Designing a minibinder for a GNAT family acetyltransferase

The target is an acetyltransferase (GNAT) family protein from Bacteria candidate phyla.

Target sequence: MSGSGKPTLIRAKGKEHTGRIIALINDIWPEHYTPIIGEAQVKYMLETYQSEAQITKEIQDGVEYYILSVNGSDAGYLALDNKKEAMYLSKLYVVNRLRNKGYGKFMNEFAEKRAAELGLTRIFLNVHKNNKNSIKAYEKMGYMKVREVIKEIGGGFIMDDYIMEKFI

Starting binder: MTLEELLRMFDRSNAVEKIRIILEPGRKIVNATLKNGSKLRFIFRKDGNRWILERAELNGKPIPKERVKWVLERILR

All binding effects described here, like the structures behind them, are computed predictions rather than laboratory measurements.

1. What do F10E and E17Y do to the starting binder, where helix residue F10 makes a backbone hydrogen bond to target R147 and strand residue E17 pairs with target E148? They are predicted to be harmless but bring no gain, so the template, meaning the best design so far, stays unchanged. Both bonds survive, probably because they use the binder's backbone.

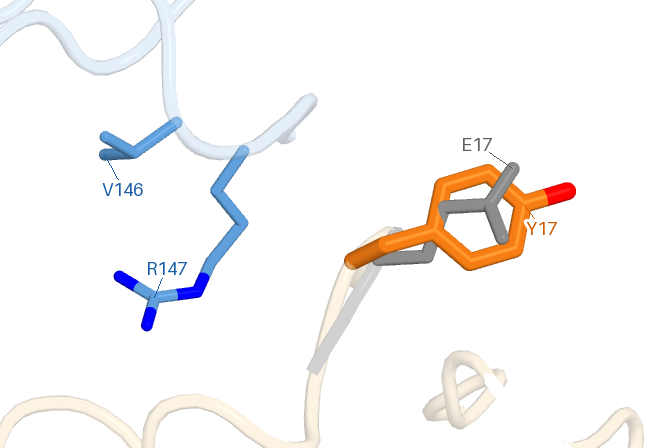
E17Y near target V146 and R147, with the old side chain gray, the new one orange and target residues blue. Here and below, any dashes link polar atoms that lie close in one sampled model; the text counts only contacts that most of the models share.

2. Binder D11, in the helix, forms a salt bridge with target R122, while loop residue N14 has no lasting partner. How do D11I and N14Y fare? The variant outperforms in silico and becomes the template. I11 lies against target F124 and makes a backbone hydrogen bond to R122, while Y14 hydrogen-bonds to target R122 and E165 and rests on F167. Added nonpolar contact plausibly outweighs the lost salt bridge, though neither replacement is tested alone.

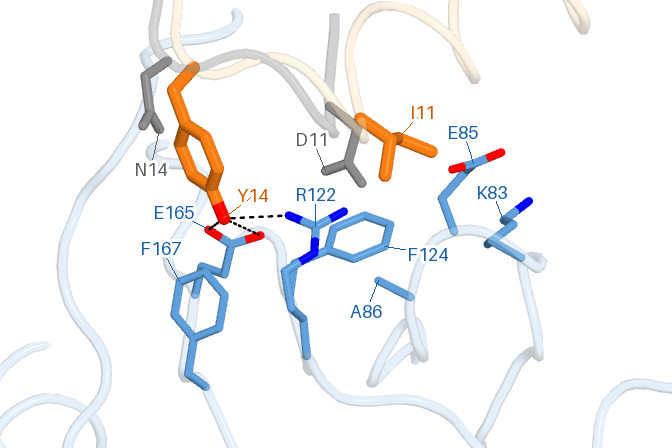
D11I and N14Y among target residues including R122, F124, E165 and F167.

3. What follows from R12N and L23N, given that helix residue R12 touches target E85 and strand residue L23 lies against target E152 and I153? A much weaker binder is expected, and the template stays. Both asparagines make hydrogen bonds, but position 23 loses its packing and binder I11 leaves target F124. Polar bonds seem a poor substitute for that packing.

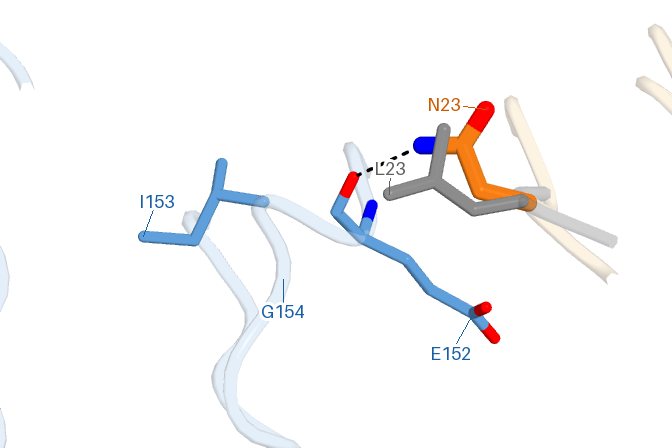
L23N beside target E152, I153 and G154.

4. Binder R8 sits in the helix near the like-charged target K84, and E17 pairs with the backbone of target E148. What comes of R8A and E17K? The pair is predicted to be helpful and joins the template. K17 keeps the pairing, A8 grazes target E85, and binder R12 gains a salt bridge to that glutamate. Relief of charge repulsion is a likely reason, although K17 may contribute.

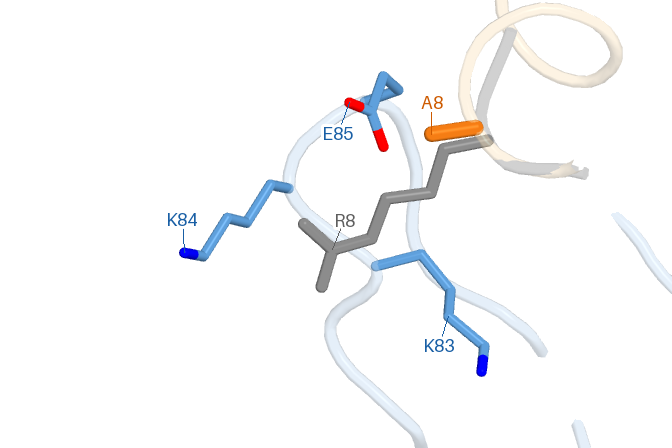
R8A near target K83, K84 and E85.

5. How does the binder respond to Y14I and L23Q, where Y14 rests on target F167 and L23 on target E152 and I153? It underperforms badly in silico and is set aside. I14 only brushes target R147, and Q23 retains just its backbone bond to target E152. Lost packing at either site could be responsible.

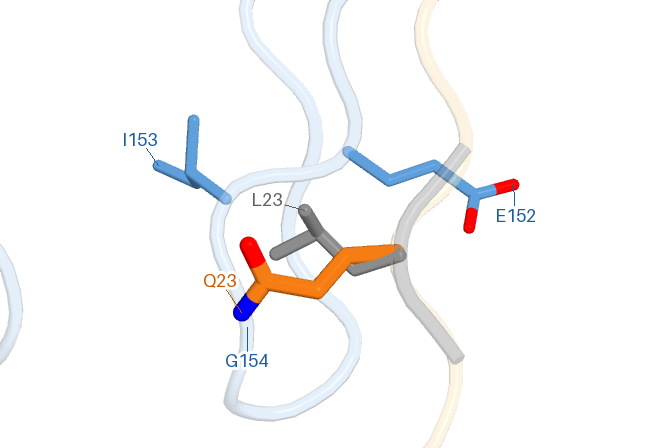
L23Q with target E152, I153 and G154.

6. In the binder's strand, K18 lies across target E148 and I150, while I21 pairs with target I150 and E152 and touches K151. What happens with K18V and I21K? They are predicted to be very harmful and are dropped. No reliable binding pose emerges, so contacts cannot explain the result, though a lysine beside target K151 might be repelled.

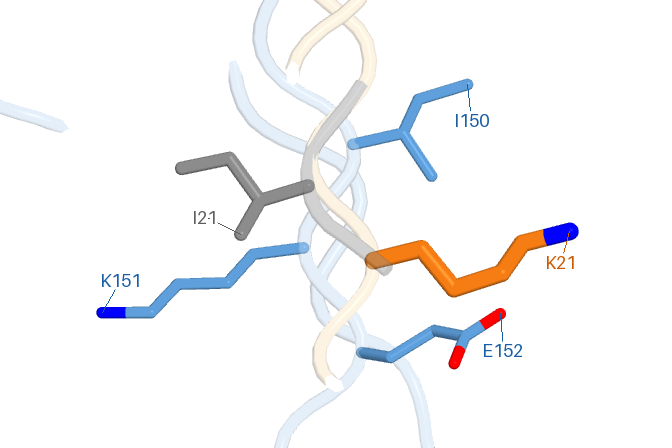
I21K laid onto the earlier design's pose, with target I150, K151 and E152.

7. What about K18L, at that same site, together with I22M, whose isoleucine touches target E152? The variant is expected to be a far weaker binder, leaving the template unchanged. Both new side chains keep the old partners, and binder I11 switches its backbone bond from target R122 to R147. These contacts do not clearly explain so large a loss.

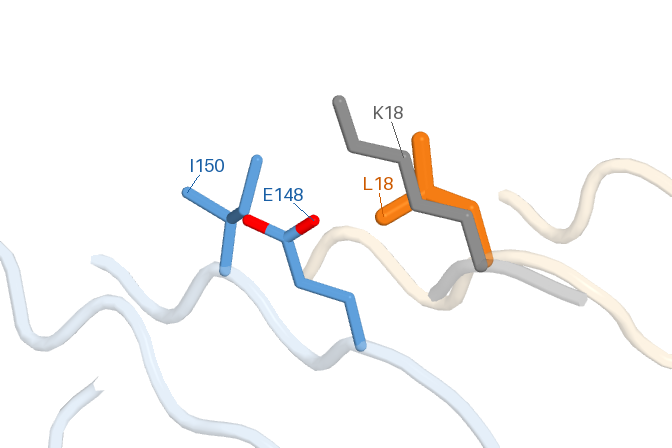
K18L beside target E148 and I150.

8. With K18 against target E148 and I150, and L23 against target E152 and I153, what do K18F and L23K bring? This design greatly underperforms in silico and is not kept. It cannot be placed on the target with confidence, so any cause, such as losing leucine's nonpolar bulk, is conjecture.

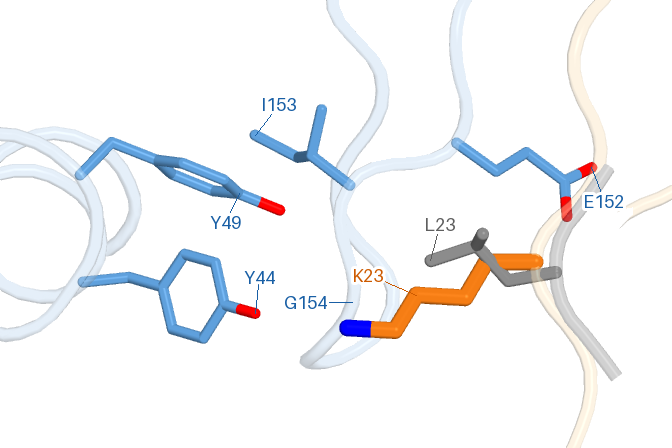
L23K with target Y44, Y49, E152, I153 and G154.

9. Y14N restores the starting residue where tyrosine meets target F167, and L23V shortens the side chain on target E152 and I153. What is their effect? It is predicted to be strongly harmful, and the template stands. N14 finds no stable partner, and V23 reaches target E152 but not I153. Both side chains may simply be too short.

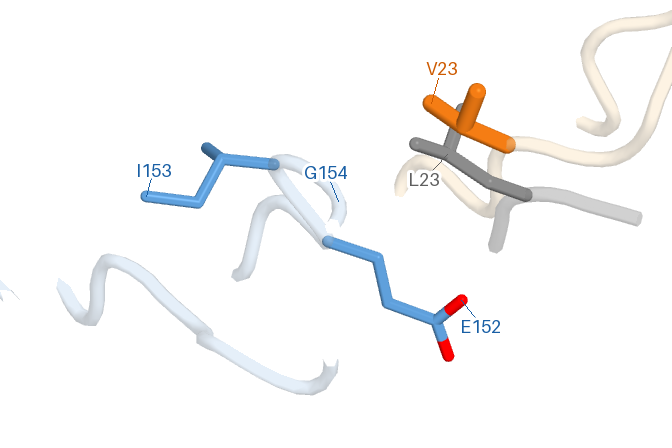
L23V near target E152, I153 and G154.

10. How do F10A and R20Q fare, given F10's backbone bond to target R147 and strand residue R20's contact with target I150? A much weaker binder is expected, so neither carries forward. A10 and Q20 hardly reach those partners, and binder I19 loses its packing against target R147. The helix and strand may both sit more loosely.

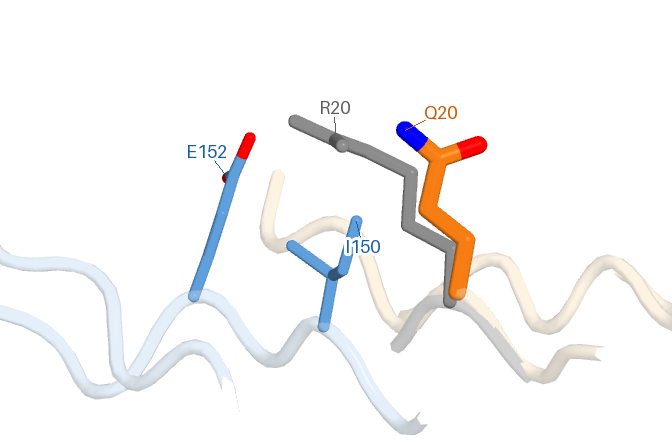
R20Q beside target I150 and E152.

11. What if F10I alters the residue bonded to target R147, while K18R keeps a positive charge over target E148 and I150? The variant underperforms by a wide margin in silico and is discarded. R18 forms a salt bridge with target E148 but no longer lies on I150, I10 only skims target R147, and binder I11 loses target R122 and F124. The salt bridge apparently cannot make up for these losses.

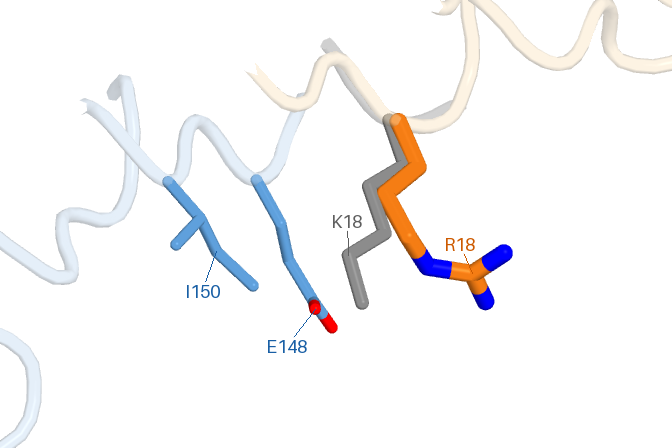
K18R with target E148 and I150.

12. K18N and L23V shrink the side chains lying on target E148 and I150, and on E152 and I153, respectively. What results? The pair is predicted to be very harmful and is left behind. There is no trustworthy pose to interpret, though valine's short reach in trial 9 suggests one cause.

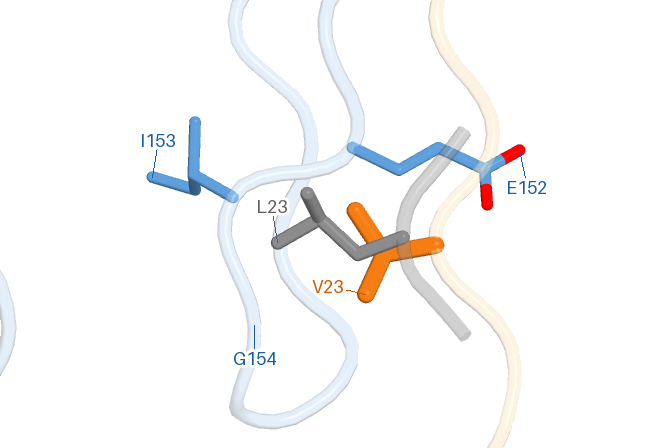
L23V alongside target E152, I153 and G154.

13. Binder R12 has a salt bridge to target E85, and L23 touches target E152 and I153. What do R12S and L23F do? They are predicted to be harmless, with no real gain, so the template stays. F23 keeps leucine's partners and adds target Y49, and binder R20 gains a salt bridge to target E152. These gains may offset the loss of R12's salt bridge and of binder Y14's contact with target F167.

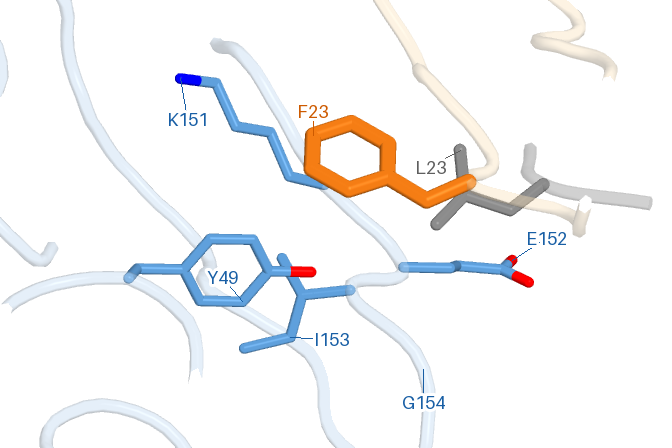
L23F among target Y49, K151, E152, I153 and G154.

14. How about F10M and K17F, at positions whose backbones bond to target R147 and E148, respectively? The design is expected to be a far weaker binder and is not adopted. F17 keeps its pairing, but M10 scarcely meets target R147. Since position 17 accepts an aromatic ring in trial 1, suspicion falls more on M10.

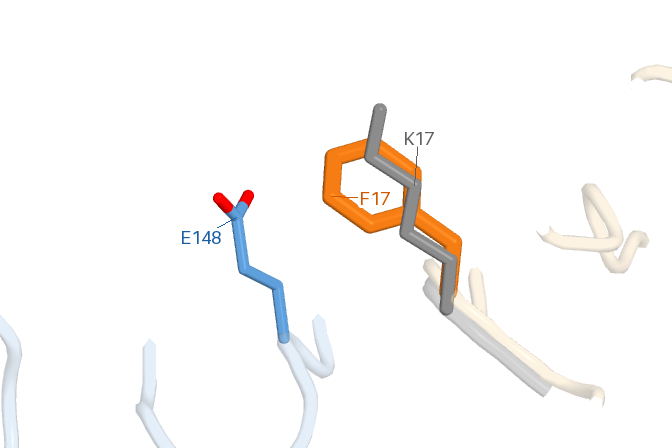
K17F next to target E148.

15. Y14F removes the hydroxyl from the ring on target F167, and K18E reverses the charge over target E148 and I150. How does this variant compare? It underperforms severely in silico, and the template holds. The binder shifts, F14 has no lasting contact, and E18 merely grazes target I150. Repulsion from target E148, the missing hydroxyl or both could be responsible.

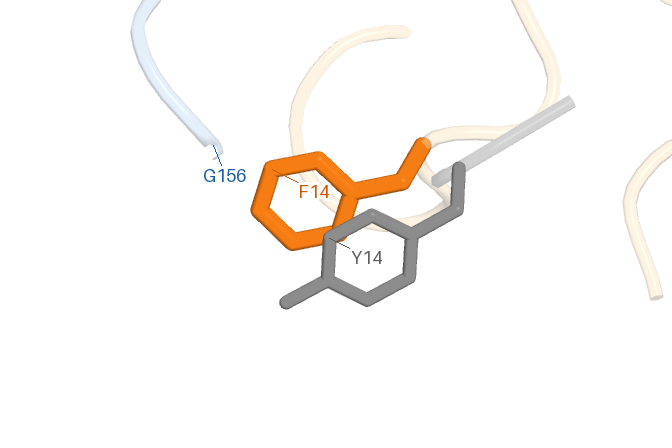
Y14F near target G156, with the old binder laid onto the new pose.

16. Helix residue M9 has no regular target partner, while I21 pairs with target I150 and E152 and touches K151. What do M9F and I21Y yield? The variant is expected to be a stronger binder and becomes the template. Y21 keeps those contacts and takes over packing on target V149 from binder I19, while binder R20 gains a salt bridge to target E152. F9 makes no steady contact, so the tyrosine ring is the likelier contributor, though it is not tested alone.

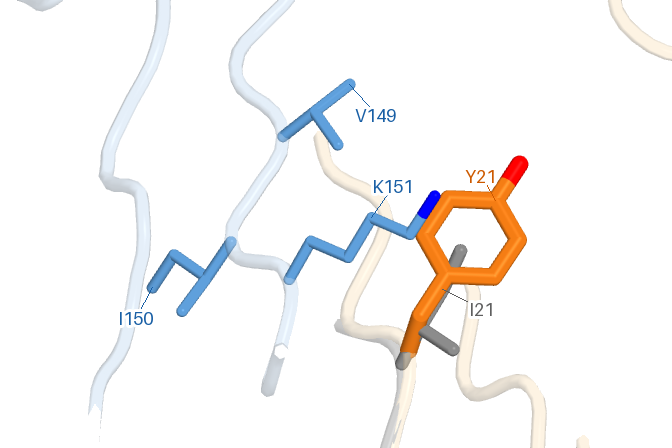
I21Y with target V149, I150 and K151.

The best design carries R8A, M9F, D11I, N14Y, E17K and I21Y. Its interface is confidently predicted, and it is expected to be a much stronger binder than the starting design.

Final sequence: MTLEELLAFFIRSYAVKKIRYILEPGRKIVNATLKNGSKLRFIFRKDGNRWILERAELNGKPIPKERVKWVLERILR

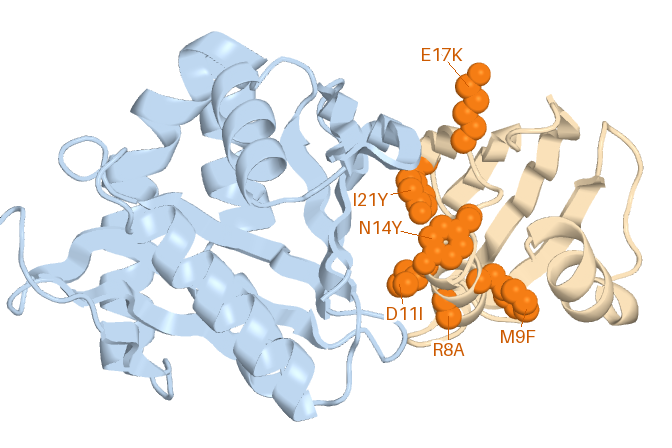
The whole final complex, with the target pale blue, the binder pale orange and side chains that differ from the start as orange spheres.

The predictions favor a binder strand whose positions 17, 19 and 21 pair with the backbone of target E148, I150 and E152. Position 17 accepts varied side chains, tyrosine suits 21, arginine at 20 complements target E152, and 23 favors leucine or phenylalanine, nonpolar and long enough to reach target I153. In the binder's helix and loop, they favor isoleucine at 11 against target F124, tyrosine at 14 by target R122 and F167, and a small neutral residue at 8 near target K84.

Because replacements come in pairs, blame for any one is tentative. Still, the predictions argue against replacing binder K18 or Y14, putting lysine at 21, or using valine or a polar residue at 23. At binder position 10, they disfavor alanine, isoleucine and methionine, and favor keeping the backbone bond to target R147, as phenylalanine and glutamate both do.